The target is a bacterial excisionase, or possibly one domain of it: MLEWVTIQKLAGESGYTVAALRAKISRGDFIEGYHWRKSRDGRVQFKIEAYNEWVSGERLELKSVATA

The starting binder is a nanobody of 126 residues: QVQLQESGGGLVQAGGSLRLSCAASGNTSSIVAVGWYRQAPGKERELVASITSEGVTNYADSVKGRFTISRDNAKNTVYLQMNSLKPEDTAVYYCAAFVRLPSPLNPGRKVIYRYWGQGTQVTVSS

The predicted pose of the binder on its target:
Amino acid sequence: MLEWVTIQKLAGESGYTVAALRAKISRGDFIEGYHWRKSRDGRVQFKIEAYNEWVSGERLELKSVATA
Amino acid sequence: QVQLQESGGGLVQAGGSLRLSCAASGNTSSIVAVGWYRQAPGKERELVASITSEGVTNYADSVKGRFTISRDNAKNTVYLQMNSLKPEDTAVYYCAAFVRLPSPLNPGRKVIYRYWGQGTQVTVSS
């Protein structure tokens, strides 16, 4: 199993468009240096494990308990 | 569980500077990344800057060269130094921590929780 995949491969496997994945990057759903990186030739690559952690946690957006 | 406290927002004239702080408490050892986000009225929340526990930083194109994200591990605090502020930077700024923990449904697997602060207003007047 590949550890890292191109954004194009991830789009094909996940059902998101490349544009949708780039929008998620811009919104900060995926963090550079954890979920994705740029390769030496400038292409965006995703870590499959980190993507799967995101998928599993999508309902787990939480407010800090020290908000008062 | 992780608690986040933002501070440092306010009103500043164009060209000025502010430093935002995001102090984390609780299970801080499980934090893998922290991001600063902003949301202006009528717009979607966007990532401004992020830093991983290993020190990898990233910036939105609109803030590169003006903003700097940094971390003080002893204080469990992430800072956003904002220089050369413009009216377009006006927004509510939020910090969020990405926390990697065992899945409650599948404990042999990990999931990412994202904990949000309450936000701090930054207003840049012309």

The site on the target includes a loop around G28 to H35, which offers the side chains of I31 and Y34, and a helical stretch from the acidic E49 and E53 to L60. The nanobody meets the loop with its framework and all three of its binding loops (CDR1, CDR2 and CDR3), and CDR3 also reaches the helix. Numbering runs sequentially along each chain and follows no antibody scheme.

All structures and binding outcomes here are computed, not measured. Each design is built from and compared with the template, meaning the best design so far.

Is the V56L design predicted to be better than the starting nanobody, worse, or tied?

Worse. In CDR2, the valine and the leucine both rest against target E32 and G33. The shorter, beta-branched valine may fit this spot more easily, but the unchanged contacts do not explain the loss.

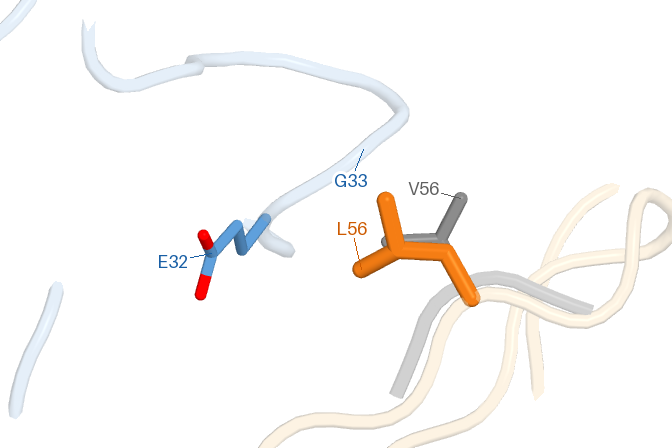
V56L is shown by target E32 and G33, with the old side chain gray, the new one orange and target residues blue. Throughout, dashed lines are the polar contacts of just the one model drawn; the text follows the consensus of the predictions, so the two can differ.

Would you agree that F98M/K110D should improve on the template?

No, predicted binding is worse. In CDR3, M98 keeps the phenylalanine's contacts with target I31 and H35 and adds Y34, while D110 only grazes target E53, where the lysine rested. Binder A33 loses target I31, and binder R100 loses its salt bridge to E49 and its packing against E53. Placing a negative charge near E53 is a plausible cost, though neither change is tested alone.

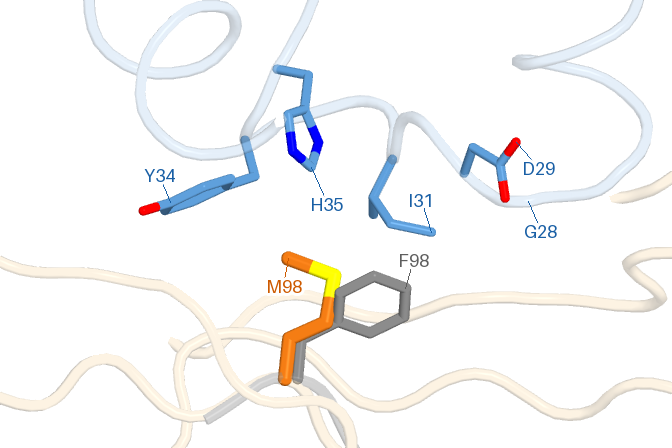
F98M is shown with target G28, D29, I31, Y34 and H35.

Would S50A be expected to raise or lower binding?

Lower it, most likely. This CDR2 position touches target I31 as either serine or alanine, but binder A33 loses its own contact with I31. The serine hydroxyl may help hold the local shape, even without a hydrogen bond to the target.

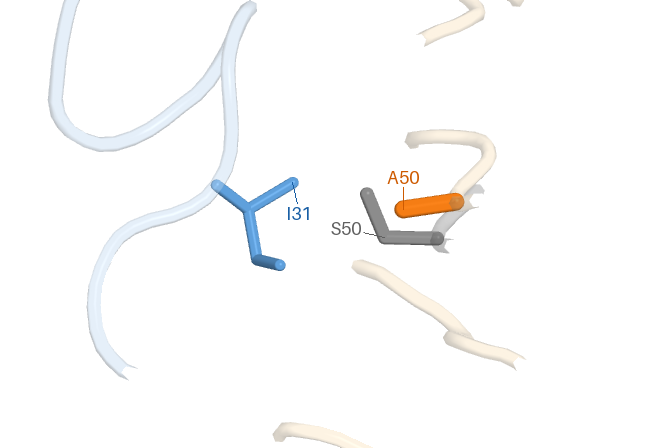
S50A is shown beside target I31.

Does T52H/R100N help or hurt?

It hurts predicted binding badly. In the template, T52 of CDR2 lies against target G33, while R100 of CDR3 hydrogen-bonds to target Y34 and forms salt bridges with E49 and E53. The new design cannot be placed reliably on the target. A short, neutral asparagine cannot make those salt bridges, and histidine may crowd the target loop, so either could be responsible.

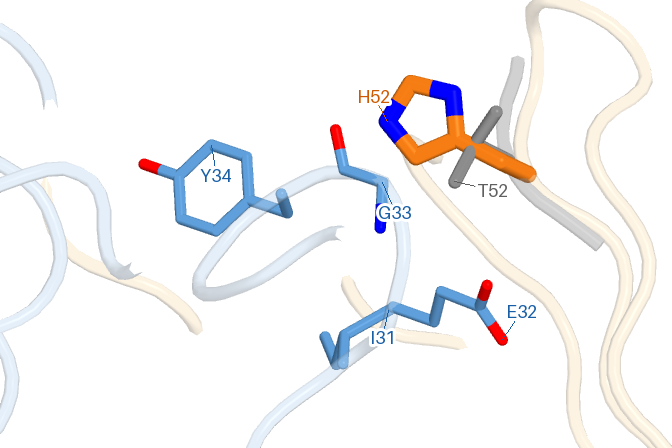
T52H is shown with target I31, E32, G33 and Y34.

Better, worse or tied: where does F98Y/V111Y fall?

Far worse, by prediction. In the template's CDR3, F98 sits against target I31 and H35, and V111 against S56. The model finds no dependable arrangement with the tyrosines. An added hydroxyl at 98 or a bulky ring at 111 may be hard to accommodate.

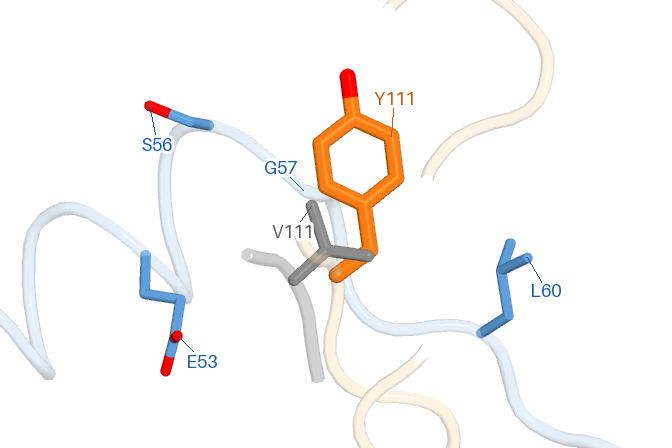
V111Y is shown with target E53, S56, G57 and L60.

Suppose someone says A33Y/R114H beats the template: do you agree?

Disagree; it is predicted to bind far worse. In CDR1, Y33 extends the alanine's contact with target I31 to Y34 and H35, but binder F98 loses I31 and H35, suggesting that the rings compete for space. In CDR3, H114 touches target R59, giving up the arginine's salt bridge to D29 and hydrogen bond to the G28 backbone. Binder V111 also leaves target S56.

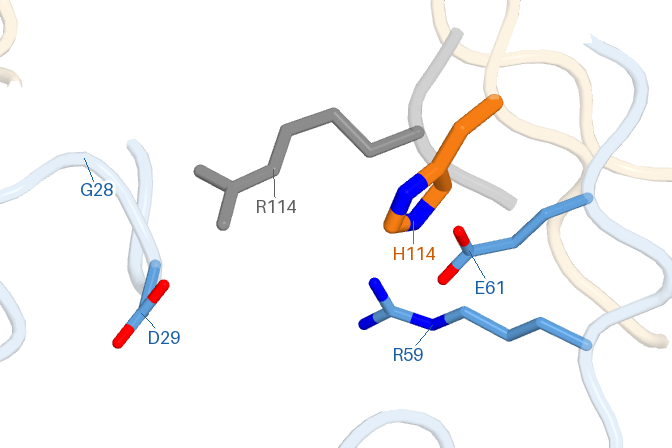
R114H is shown with target G28, D29, R59 and E61.

Should N58F/V111I raise or lower binding relative to the template?

Neither; predicted binding stays about the same, and the changes are not kept. In CDR2, F58 retains the contact with target E32 and adds W36. In CDR3, I111 retains target S56 and adds G57 and L60. Binder R114 gains a backbone hydrogen bond with target L60, while binder I112 loses E53. Touching more of the target need not improve a design.

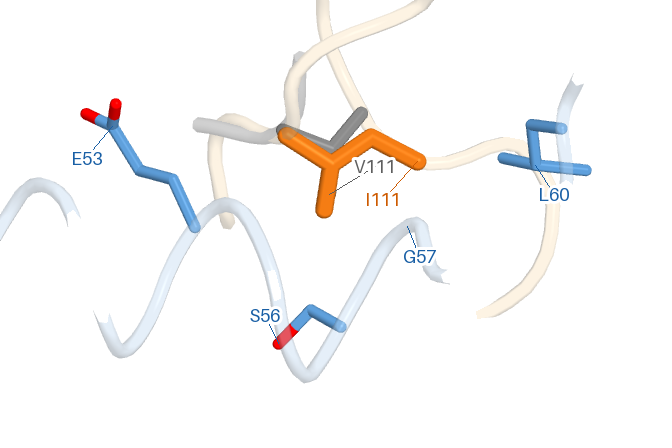
V111I is shown with target E53, S56, G57 and L60.

Is N58L/K110H a help or a hindrance?

A large hindrance, the prediction says. Template residues N58 and K110 lie against target E32 and E53 respectively, and their replacements leave the binding geometry unresolved. Leucine removes a polar group beside one glutamate, and the mostly neutral histidine weakens the positive charge beside the other. Either may contribute.

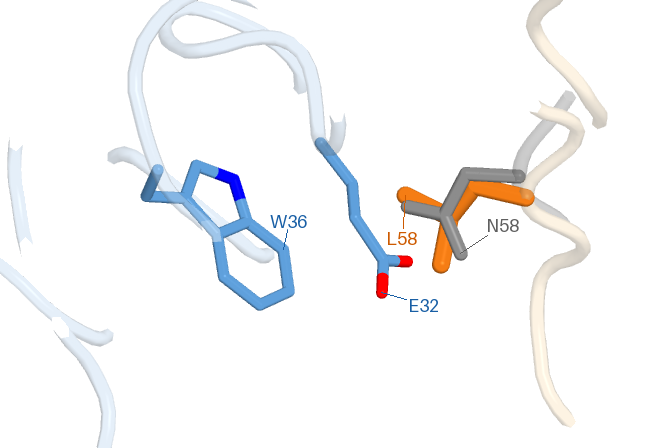
N58L is shown with target E32 and W36.

Would you tag A33L/Y113W as better, worse or tied?

Worse, by a wide predicted margin. Binder A33 touches target I31 in the template, and Y113 of CDR3 touches target L60. Both side chains grow, so crowding is a reasonable guess, but the modelled complex is too uncertain to show new contacts.

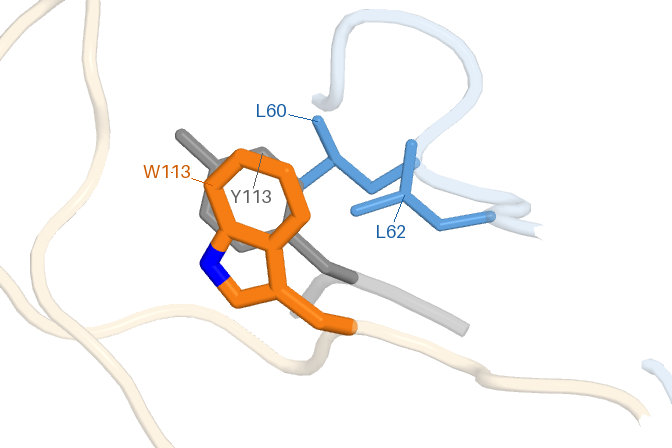
Y113W is shown with target L60 and L62.

Is it fair to claim that S50L/K110S improves on the template?

No, expected binding is far worse. A bulky leucine replaces the small serine beside target I31, and a short, neutral serine replaces the lysine beside target E53. No trustworthy placement emerges, so crowding and lost charge attraction remain only possible causes.

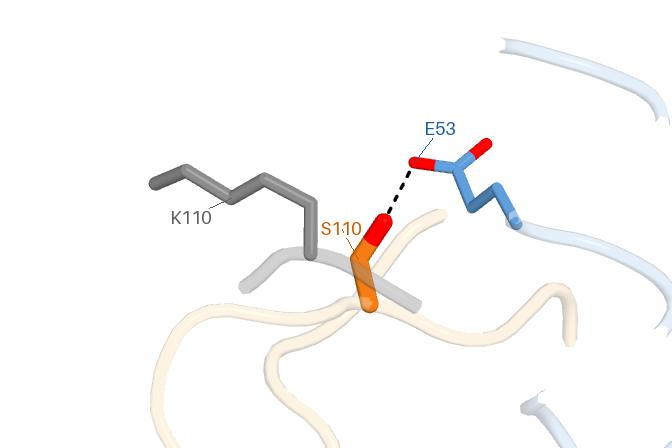
K110S is shown beside target E53.

Is S50F/T57E likely to move binding up or down?

Down, and sharply, in the prediction. In the template's CDR2, S50 contacts target I31, while T57 just brushes E32. The new design has no reliable fit to inspect. The phenylalanine may be too large, and the glutamate may be repelled by target E32.

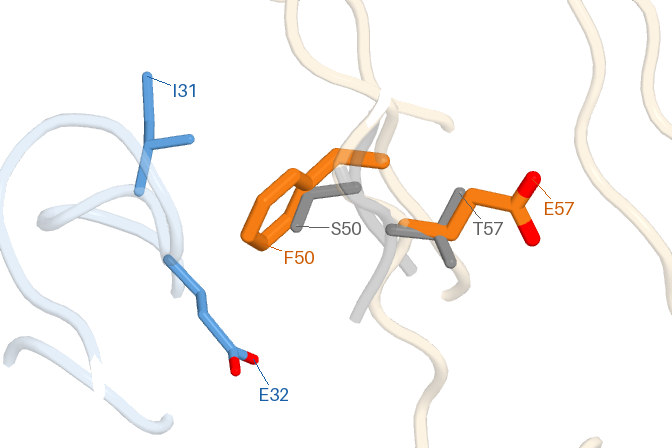
S50F/T57E is shown with target I31 and E32.

Does L105R/I112V help or hurt?

It helps predicted binding, and this design replaces the starting nanobody as the template. Both positions are in CDR3, where 105 makes no lasting target contact as leucine or arginine. V112 keeps the isoleucine's packing against target Y34 and E53 and adds a backbone-to-backbone hydrogen bond with E53. The smaller side chain may let the main chains approach, though the gain cannot be assigned to one change.

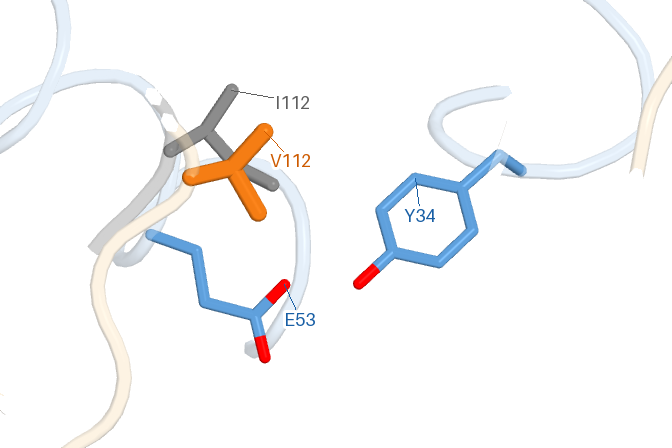
I112V is shown with target Y34 and E53.

Is N58L by itself better than the new template, worse, or tied?

Far worse, as computed. Leucine keeps the asparagine's contact with target E32 and adds W36. Binder L4 gains packing and a hydrogen bond with target S64, and binder R114 gains a backbone hydrogen bond with target L62. These contacts do not explain the drop. Nor does a simple dislike of hydrophobic residues, since phenylalanine here tied when paired with V111I.

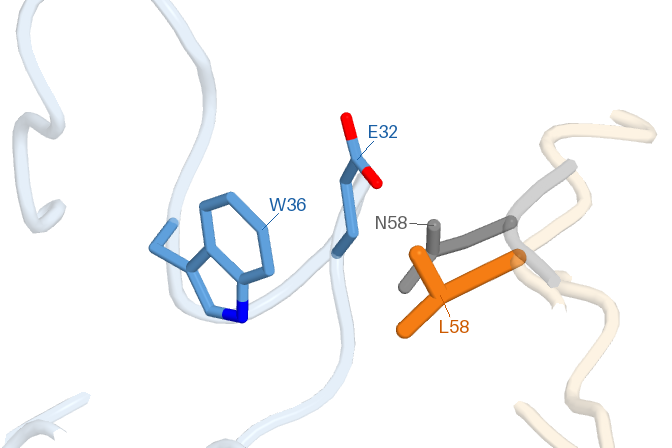
N58L is shown beside target E32 and W36.

Would you agree that T52R/V112H makes a better binder?

No, it is predicted to be much worse. The template has T52 against target G33, and V112 against Y34 and E53 with its backbone hydrogen bond. The new contacts are unknown because the complex cannot be modelled with confidence. Both replacements are larger and may obstruct a close approach.

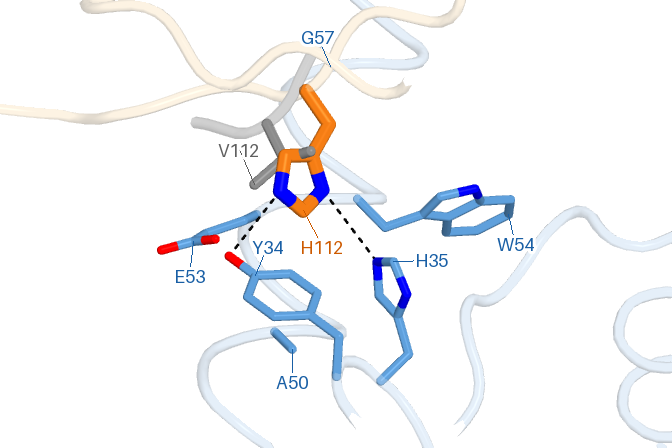
V112H is shown with target Y34, H35, A50, E53, W54 and G57.

Would you expect Y115Q to raise or lower binding?

Raise it, most likely, and the change joins the template. Neither the tyrosine nor the glutamine at this CDR3 position holds a consistent contact with the target, so the contacts offer no explanation. An indirect effect on the loop's shape is possible.

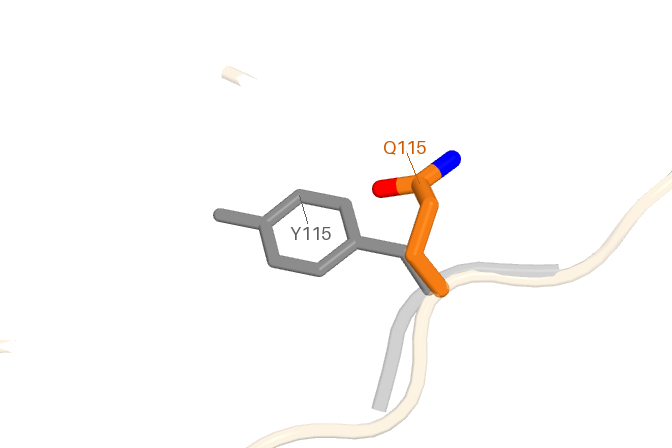
Y115Q is shown with no target residue near enough to draw.

Does L101V/V111A help or harm the template?

It helps, by prediction, and both CDR3 changes are carried forward. V101 skims target L60, whereas the leucine had no regular partner, and A111 keeps the valine's contact with target S56. Binder R105 now comes near target R59, a normally unfavorable meeting of positive charges. Smaller side chains may let the loop settle better despite this, but their separate effects are unknown.

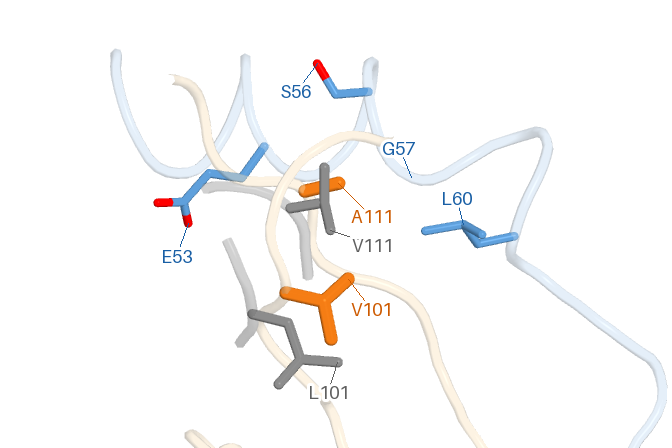
L101V/V111A is shown with target E53, S56, G57 and L60.

Does V32Y/Q115H come out better, worse or tied?

Far worse in predicted binding, so the template stays. In CDR1, Y32 touches target Y34 as the valine did, while H115 loses the faint contact that Q115 has with target S64 in this template. The nanobody shifts, and its framework L47 gains a backbone hydrogen bond with target S26. However, binder F98 loses target H35, and binder R100 loses its E49 salt bridge and E53 packing. The larger ring at 32 may drive the shift, though it is not tested alone.

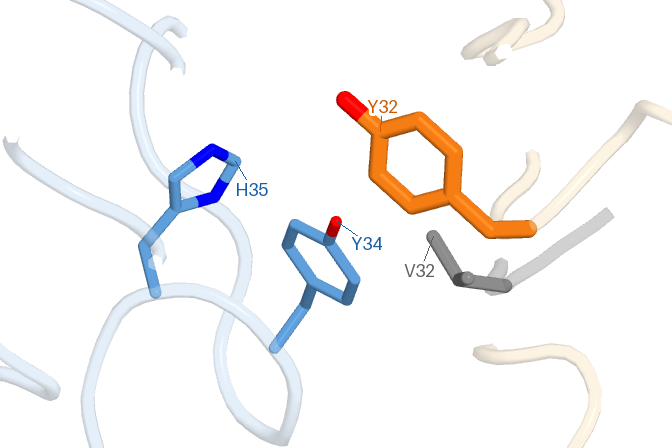
V32Y is shown with target Y34 and H35.

The best design overall carries L101V/L105R/V111A/I112V/Y115Q and is predicted to bind far better than the start, with a confidently modelled interface: QVQLQESGGGLVQAGGSLRLSCAASGNTSSIVAVGWYRQAPGKERELVASITSEGVTNYADSVKGRFTISRDNAKNTVYLQMNSLKPEDTAVYYCAAFVRVPSPRNPGRKAVYRQWGQGTQVTVSS

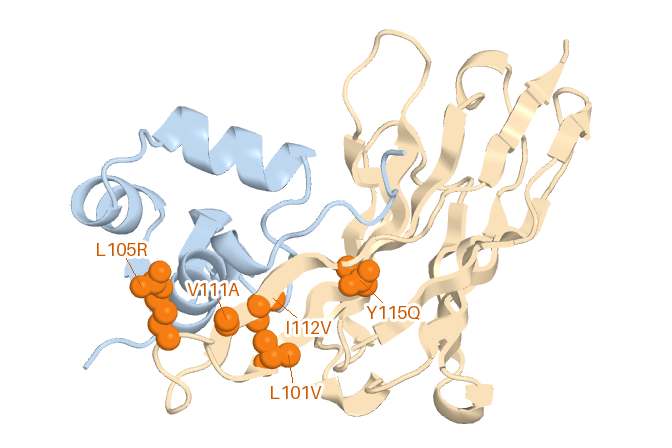
The final complex is shown with the target pale blue, the binder pale orange and the side chains that differ from the start as orange spheres.

Against the target loop, the predictions favor keeping the nanobody's original residues. Framework Y37 hydrogen-bonds to the backbone of target G28, with binder L47 alongside, and the aromatic F98 covers target I31 and H35. Compact side chains at binder V32, S50, T52, V56 and N58 meet target I31 to Y34. Single changes support serine over alanine at 50, valine over leucine at 56, and asparagine over leucine at 58.

Near the target's acidic D29, E49, E53 and E61, the predictions favor positive side chains in CDR3. Binder R100 pairs with E49 and E53, K110 lies against E53, and R114 pairs with D29 and E61. Every design that replaces one of them fares worse, although each also carries another change. Along the helix, the favored design has the small A111 against target S56, V112 against target Y34 and E53, and the aromatic Y113 against target L60 and E61. Glutamine is preferred to tyrosine at binder 115, despite making little contact.

The predictions argue against adding bulk at binder 32, 33, 50 or 52, or placing rings at 111 or 112, though this evidence also comes from paired changes. They favor a binder that stays compact around F98, keeps its salt bridges, and brings small side chains at 111 and 112 close to the target helix.